Engineer: A phenylalanine sits beside a row of aspartates on the strands of our target, a PEP-CTERM protein-sorting domain-containing protein from Armatimonadota. The binder is a 90-residue minibinder.

Target sequence: MMRRTGLLLGALCAVSAAQAITFTPISITGPGSFGGTVGPFGSSGIEYTLPSLYVTGAGVNAVTLHYQVTATAGHYLTSVTALPNGSARFATVDIVAAHNPGPQTLVMSQTAGGTLEALNSGTMNFAGQESFFDVFVDIDLTNAGITSISKVSILSLTYTEQVVPEPASLLALGIGSVSLLRRRAKRRN

Starting binder: GIKMETSQLGLIYDKKTNEALLYDPDDPEKVIILPGDITLEDLKKIQEEAKKEVEEKYGDKIERIETRLKVLESDEYIVAIFKVNVFLKD

A model of the two together, with the target as the first chain:
Amino acid sequence: MMRRTGLLLGALCAVSAAQAITFTPISITGPGSFGGTVGPFGSSGIEYTLPSLYVTGAGVNAVTLHYQVTATAGHYLTSVTALPNGSARFATVDIVAAHNPGPQTLVMSQTAGGTLEALNSGTMNFAGQESFFDVFVDIDLTNAGITSISKVSILSLTYTEQVVPEPASLLALGIGSVSLLRRRAKRRN
Amino acid sequence: GIKMETSQLGLIYDKKTNEALLYDPDDPEKVIILPGDITLEDLKKIQEEAKKEVEEKYGDKIERIETRLKVLESDEYIVAIFKVNVFLKD
């Protein structure tokens, strides 16, 4: 039986000049959180290692991950890909990553039958041009019977970004320049 | 930032004994044993009651509420997890 033990990870990160996508991990909570750790995943991702997030036989387990993600300076976030390392048999694994503001929520739900299945990845494209999200990821394991197995031992979340288009002030200067040229062309005696 | 509070409940209904174990996955020592069959309608009612409690507790501070009910059945068991996630204005 998994005990509820909230492991709150304090973020000891200085606000960096945003030269890359940055992450501020805040907490790992829930019955499957014991021994959980967080670190970088490549240059644009965050990775959780969750040694207690498993169920054998009938039952449930769960964690909630809380972090913040900030785009590189002058960029906005365009997508998130969640890549679990885990498996399921006679079980459902739900991975639900709510991104705020929005909400913009990646929902991944995989129900396995009698054959052990590796977990699939999922991708969501963001609407709008947000440079920052406050993110809550629920991972829920639901096992149906005595032969059931499920686990998510690792979850990585990777983001993409694009440069924010130039401010409308440069367009206003362009329009103004054309207007001045038209005034000169229309100046007639 | 935004804050989130979670209320959740686990269920294992044993079809042979006709007993349901209800517990808080975050505090599994809080256990309720119910005799009798458990229907999907019963589970939805429990979730709606939990949602109402959250609405009363937080009132106008609520930005949104997200609920989730997952139910899986085998020959031996019905297993469920209920979640109510409340997102609070900062």

Analyst: Every structure and binding change here comes from computation, with no measurement to confirm it. Each mutant is compared with the template, meaning the best binder so far.

Engineer: If the binder carries P35E, does binding get stronger?

Analyst: No, it is predicted to weaken. Neither proline nor glutamate at this position in the binder's third strand keeps in touch with the target, so the contacts don't explain the loss.

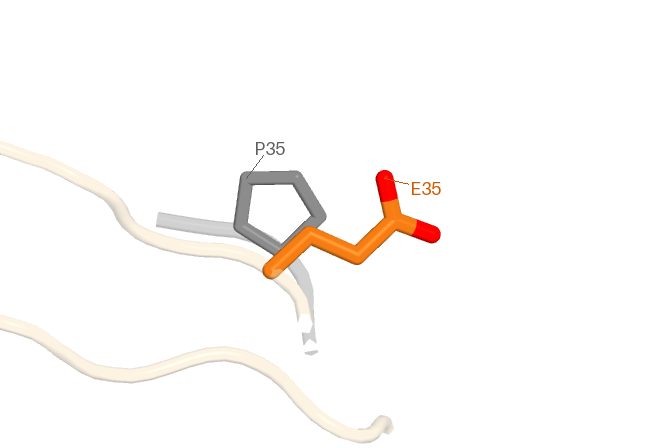
P35E, with the old side chain gray and the new one orange; target residues, otherwise blue, are too distant to appear. Throughout, dashed lines are the polar contacts of just the one model drawn; the text follows the consensus of the predictions, so the two can differ.

Engineer: Does M4I improve or worsen binding?

Analyst: It worsens predicted binding greatly. M4, in the binder's first strand, rests against that phenylalanine, target F136, and the mutant has no reliable docked position. A branched isoleucine may be unable to reach the ring as flexible methionine does.

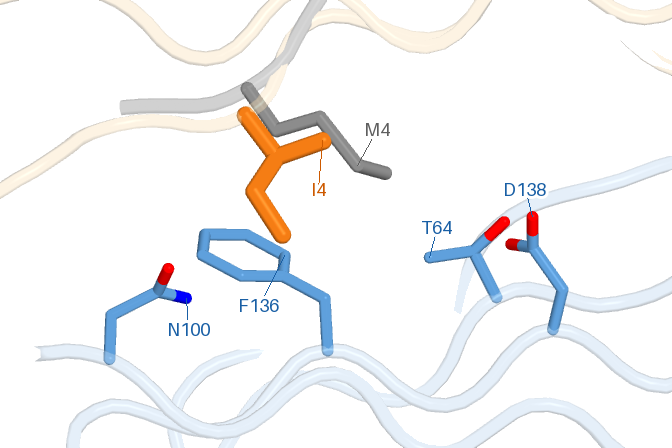
M4I overlaid on the template's pose, near target T64, N100, F136 and D138.

Engineer: How does K70A alter the interaction?

Analyst: The modelled interaction is sharply diminished. From the binder's fourth strand, K70 forms a salt bridge with target D94, hydrogen-bonds to S109 and lies against T92. Alanine has neither the charge nor the reach, which probably explains why no convincing complex emerges.

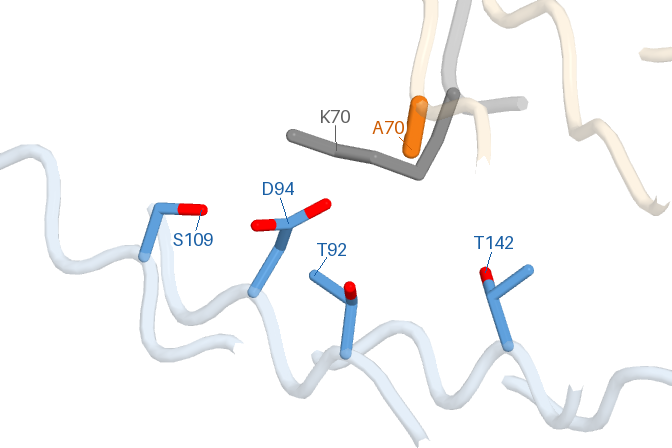
K70A with target T92, D94, S109 and T142.

Engineer: Would P25W/L72T/K83W count as affinity-maturing?

Analyst: No, predicted affinity erodes badly. In the template, loop residue P25 touches target P31, L72 covers target A91, T142 and A144, and K83 pairs with target D138 and D140. The mutant cannot be placed with confidence. Swapping a positive charge for a bulky ring beside the aspartates looks costly, but the edits' effects can't be separated.

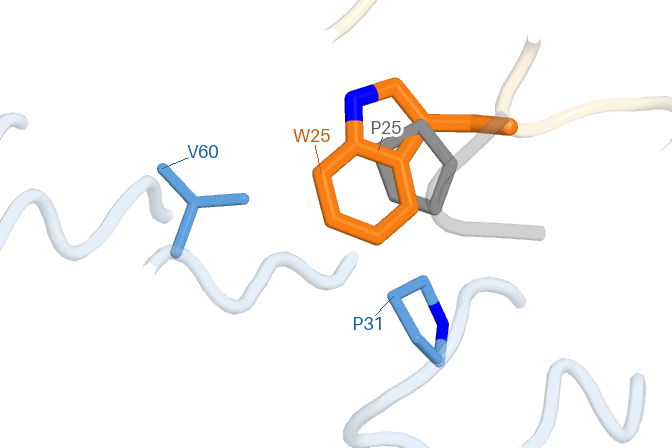
P25W superimposed on the template's pose, beside target P31 and V60.

Engineer: With E76K, would the binder hold more tightly?

Analyst: No, it is expected to bind far more weakly. E76, in a binder loop, only grazes target G145 and I146, yet the charge reversal leaves the docking uncertain. Such light contact doesn't account for so large a drop.

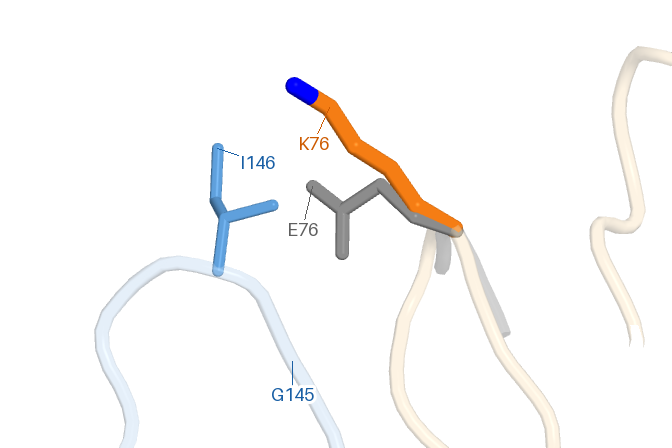
E76K laid over the template's pose, with target G145 and I146.

Engineer: Can you tell me whether A50L helps or hurts?

Analyst: It improves predicted binding greatly, and this mutant becomes the template. Position 50 lies in the binder's helix, where neither residue makes lasting contact with the target. The larger leucine might fill out the binder's core and steady its binding strands, but that is an inference.

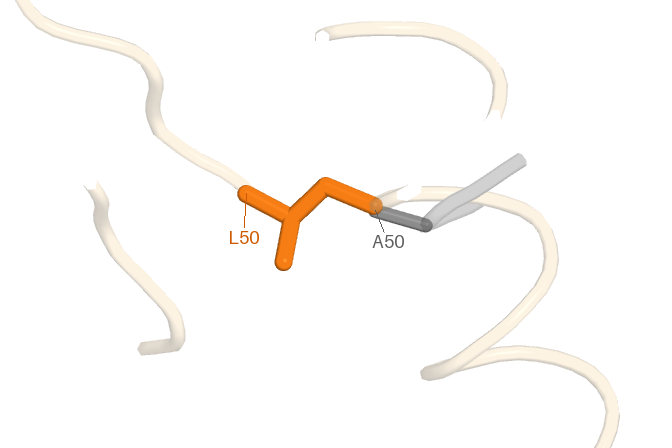
A50L, with no target residue near enough to draw.

Engineer: What does R64H do to the interaction?

Analyst: The computed interaction is diminished. R64, in the binder's fourth strand, hydrogen-bonds to target N100 and leans on P103. Histidine sustains neither contact, plausibly because it is shorter.

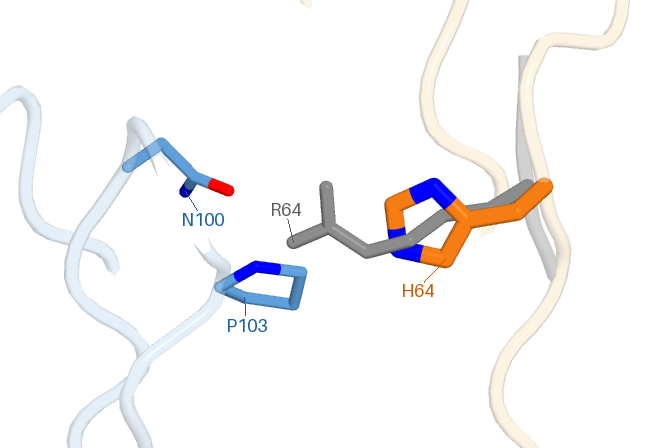
R64H beside target N100 and P103.

Engineer: Does D26L/K70Y/E76V mature affinity?

Analyst: No, predicted affinity falls steeply. Binder L26 settles against target G30 and P31, which D26 only brushes, but V76 loses the loop's hold on target I146 at that position. Y70 lies against target D94 and D140 without lysine's salt bridge or hydrogen bond. Target D140 also loses its salt bridge with binder R68 and its packing with K83. Lost charge pairing would fit K70A, though no edit is isolated here.

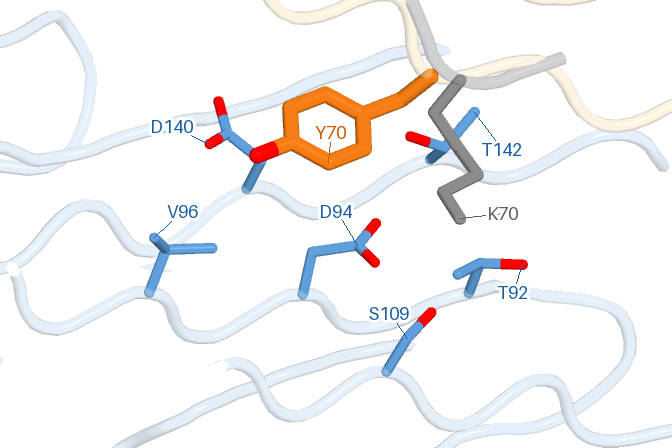
K70Y among target T92, D94, V96, S109, D140 and T142.

Engineer: If the binder carries Y23M/R64W/L72Q, is binding stronger?

Analyst: No, the prediction is much weaker binding. M23, in the binder's second strand, gives up tyrosine's contact with target V60. W64 still meets target N100 and P103, but without the hydrogen bond. Q72 keeps leucine's contacts and adds a hydrogen bond to target T92. Among other shifts, binder I2 slips off target D134 and F136. The losses seem to outweigh the gains, with no single edit clearly responsible.

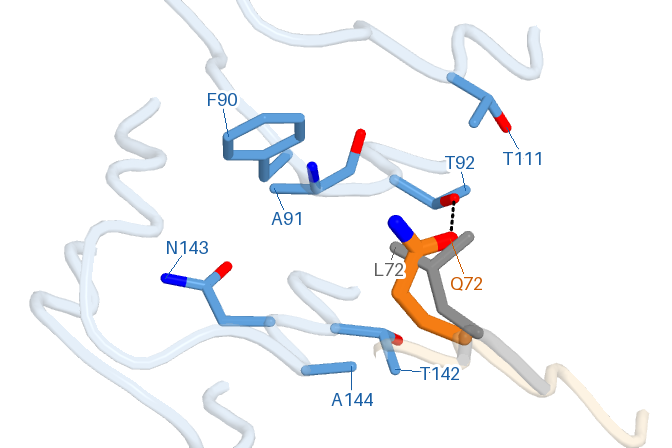
L72Q with target A91, T92, T142, A144 and their neighbours.

Engineer: Is I2L better or worse for binding?

Analyst: Neither; it looks neutral in the predictions, so I2 stays. Near the binder's N-terminus, leucine still rests on target N100 and F136, and meets D134 through a backbone hydrogen bond in place of packing. Either aliphatic side chain appears to suit this spot.

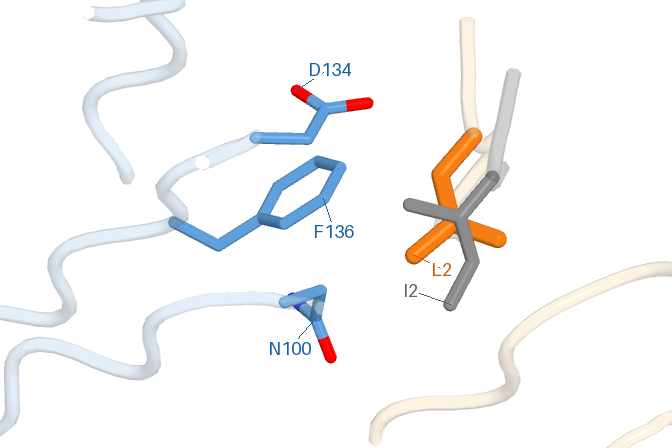
I2L beside target N100, D134 and F136.

Engineer: How does Y23F/P25L/E73P change the interaction?

Analyst: The modelled interaction is enhanced, and all three edits join A50L in the template. Their partners stay the same: F23 meets target V60, L25 meets target P31 and V60, and P73 skims target A144. Binder K83 shifts its packing from target D140 to D138, while binder I81 leaves V60. More hydrophobic side chains may suit the nonpolar proline and valine, but the credit belongs to the set.

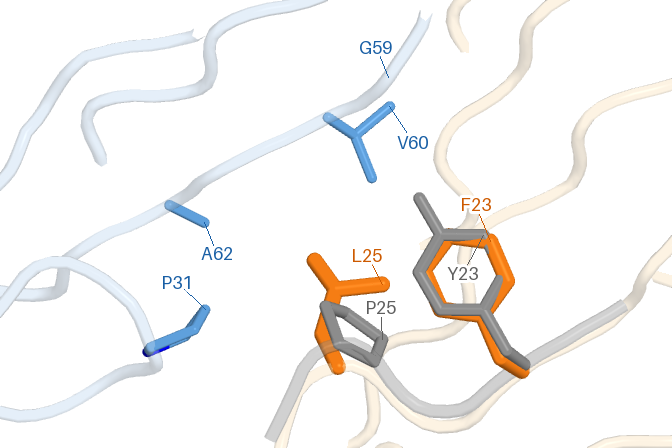
P25L and Y23F with target P31, G59, V60 and A62.

Engineer: Would D26F/L72A/Y77E be considered affinity-maturing?

Analyst: No, it severely erodes predicted affinity, and no dependable binding arrangement appears. Y77, in the binder's fifth strand, normally lies against target A58, G145 and I146, an uncharged patch that probably suits glutamate poorly. Trimming L72 or enlarging D26 could also contribute.

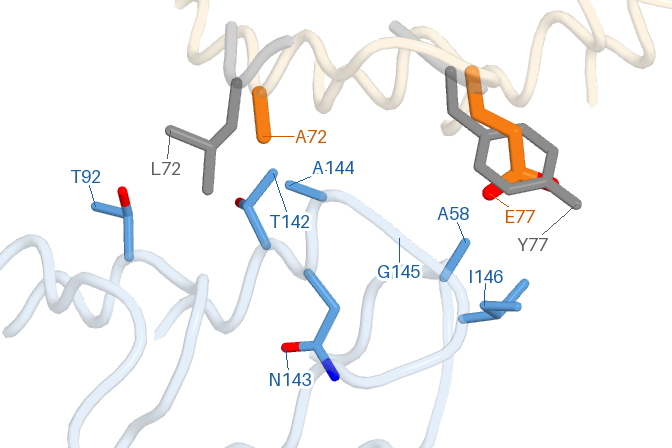
L72A and Y77E near target A58, T142, A144, G145 and I146.

Engineer: Would binding strengthen with D26F/R64H/L72A?

Analyst: No, it is predicted to weaken greatly. F26 touches target G30, H64 lets go of target N100 and P103, and A72 keeps target T142 and A144 but loses A91. A new hydrogen bond from binder Q8 to target D140 and the return of binder I81 to V60 don't compensate. R64H is unfavorable alone, so it likely bears some of the cost.

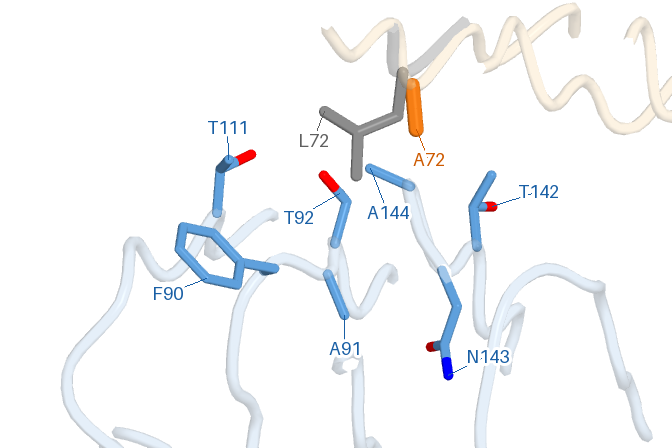
L72A with target F90, A91, T142 and A144 among the residues drawn.

Engineer: Does L72A by itself improve or worsen binding?

Analyst: Neither; computed binding is about the same, and the template keeps L72. Alanine retains target T142 and A144, and losing A91, along with binder I2's packing on target D134, seems to cost little. That suggests the two preceding drops involve the accompanying edits.

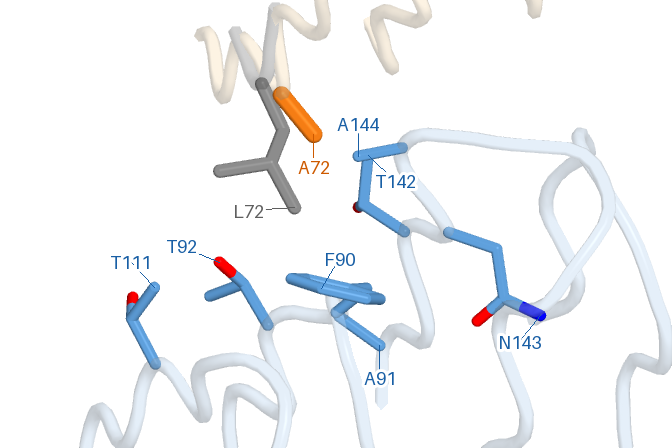
L72A facing target A91, T92, T142, N143 and A144.

Engineer: What is the effect of F23D/R68E/F87V on the interaction?

Analyst: The predicted interaction is heavily diminished, with no trustworthy placement of the binder. In the template, R68 lies over target V96 and forms salt bridges with D138 and D140, which would probably repel glutamate. The other edits remove the rings that meet target V60 and F136. Any of the three could matter.

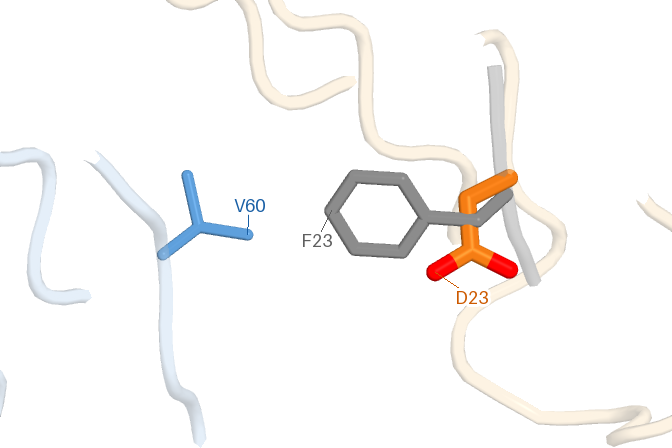
F23D overlaid on the template's pose, beside target V60.

Engineer: Is R64H/S74M/F87Y an affinity-maturing combination?

Analyst: No, expected affinity drops sharply. H64 again loses target N100 and P103. M74, in a binder loop, still touches target A144 but lacks serine's hydrogen bond to its backbone, while Y87 stays on target F136. Binder Y77 gains target A144, and binder V79 loses target G59. The missing hydrogen bonds are plausible causes, but only R64H has a result of its own.

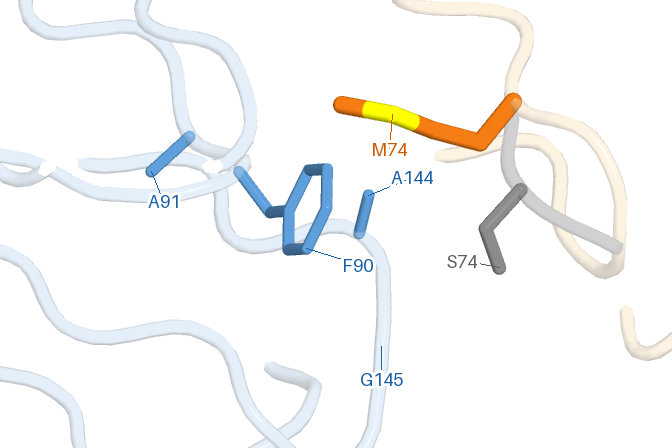
S74M near target F90, A91, A144 and G145.

Engineer: If the binder has L25I/K70P/N85K, does it bind more strongly?

Analyst: No, modelled binding is far weaker, and the complex is poorly defined. Proline removes the lysine that pairs with target D94 and may distort the binder's strand. N85K replaces a hydrogen-bond partner of target D138, and L25I reshapes the side chain facing target P31 and V60. Their individual shares are unknown.

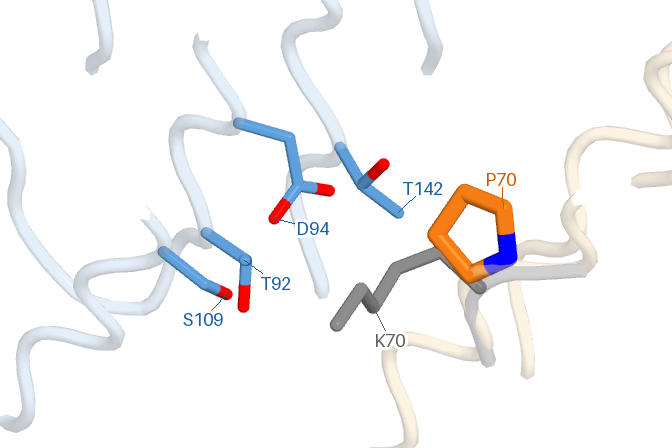
K70P superimposed on the template's pose, with target T92, D94, S109 and T142.

Engineer: Can you tell me whether N85S improves or worsens binding?

Analyst: It worsens predicted binding by a wide margin. N85, in the binder's fifth strand, hydrogen-bonds to target D138. Serine hardly reaches that aspartate, and binder K83 stops packing against it too. Polarity alone seems insufficient without asparagine's length.

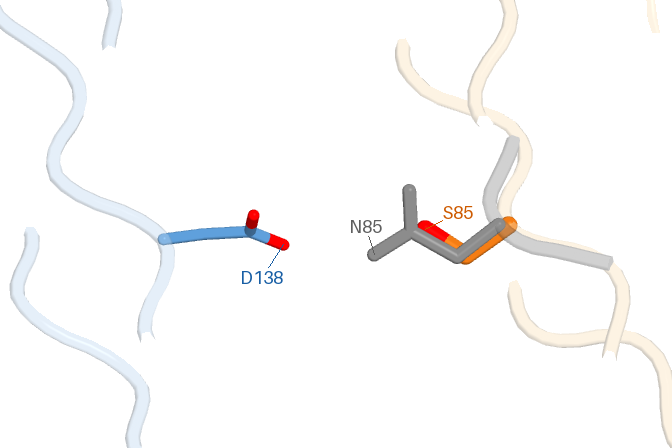
N85S beside target D138.

Engineer: Which design comes out best overall?

Analyst: The one carrying Y23F/P25L/A50L/E73P. It is predicted to bind far better than the starting binder, with a confidently modelled interface.

Final binder: GIKMETSQLGLIYDKKTNEALLFDLDDPEKVIILPGDITLEDLKKIQEELKKEVEEKYGDKIERIETRLKVLPSDEYIVAIFKVNVFLKD

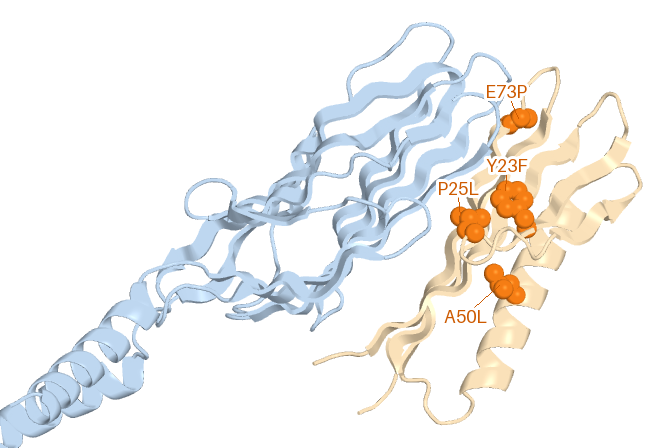
The whole final complex, with the target pale blue, the binder pale orange and the side chains of Y23F/P25L/A50L/E73P as orange spheres.

Engineer: So what does this target want from a binder?

Analyst: The predictions favor long, positive side chains facing its aspartates: binder K70 for target D94, and binder R68 and K83 for target D138 and D140. The evidence is most direct for K70, since the other two change only in combinations. They also favor hydrogen-bond donors with enough reach, namely binder N85 for target D138 and binder R64 for target N100.

Around that polar center, the favored binder puts M4, F87 and an aliphatic residue at position 2 against target F136, F23 and L25 on the patch formed by target V60 and P31, and Y77 against target A58 and I146. Binder position 72 tolerates alanine. Away from the interface, L50 brings a large predicted gain, perhaps by supporting the fold.

The predictions argue against shortening binder R64, K70 or N85, putting isoleucine at position 4, reversing the charge of E76, or replacing P35 with glutamate. Less directly, they disfavor acidic side chains opposite the target's aspartates or its nonpolar patches.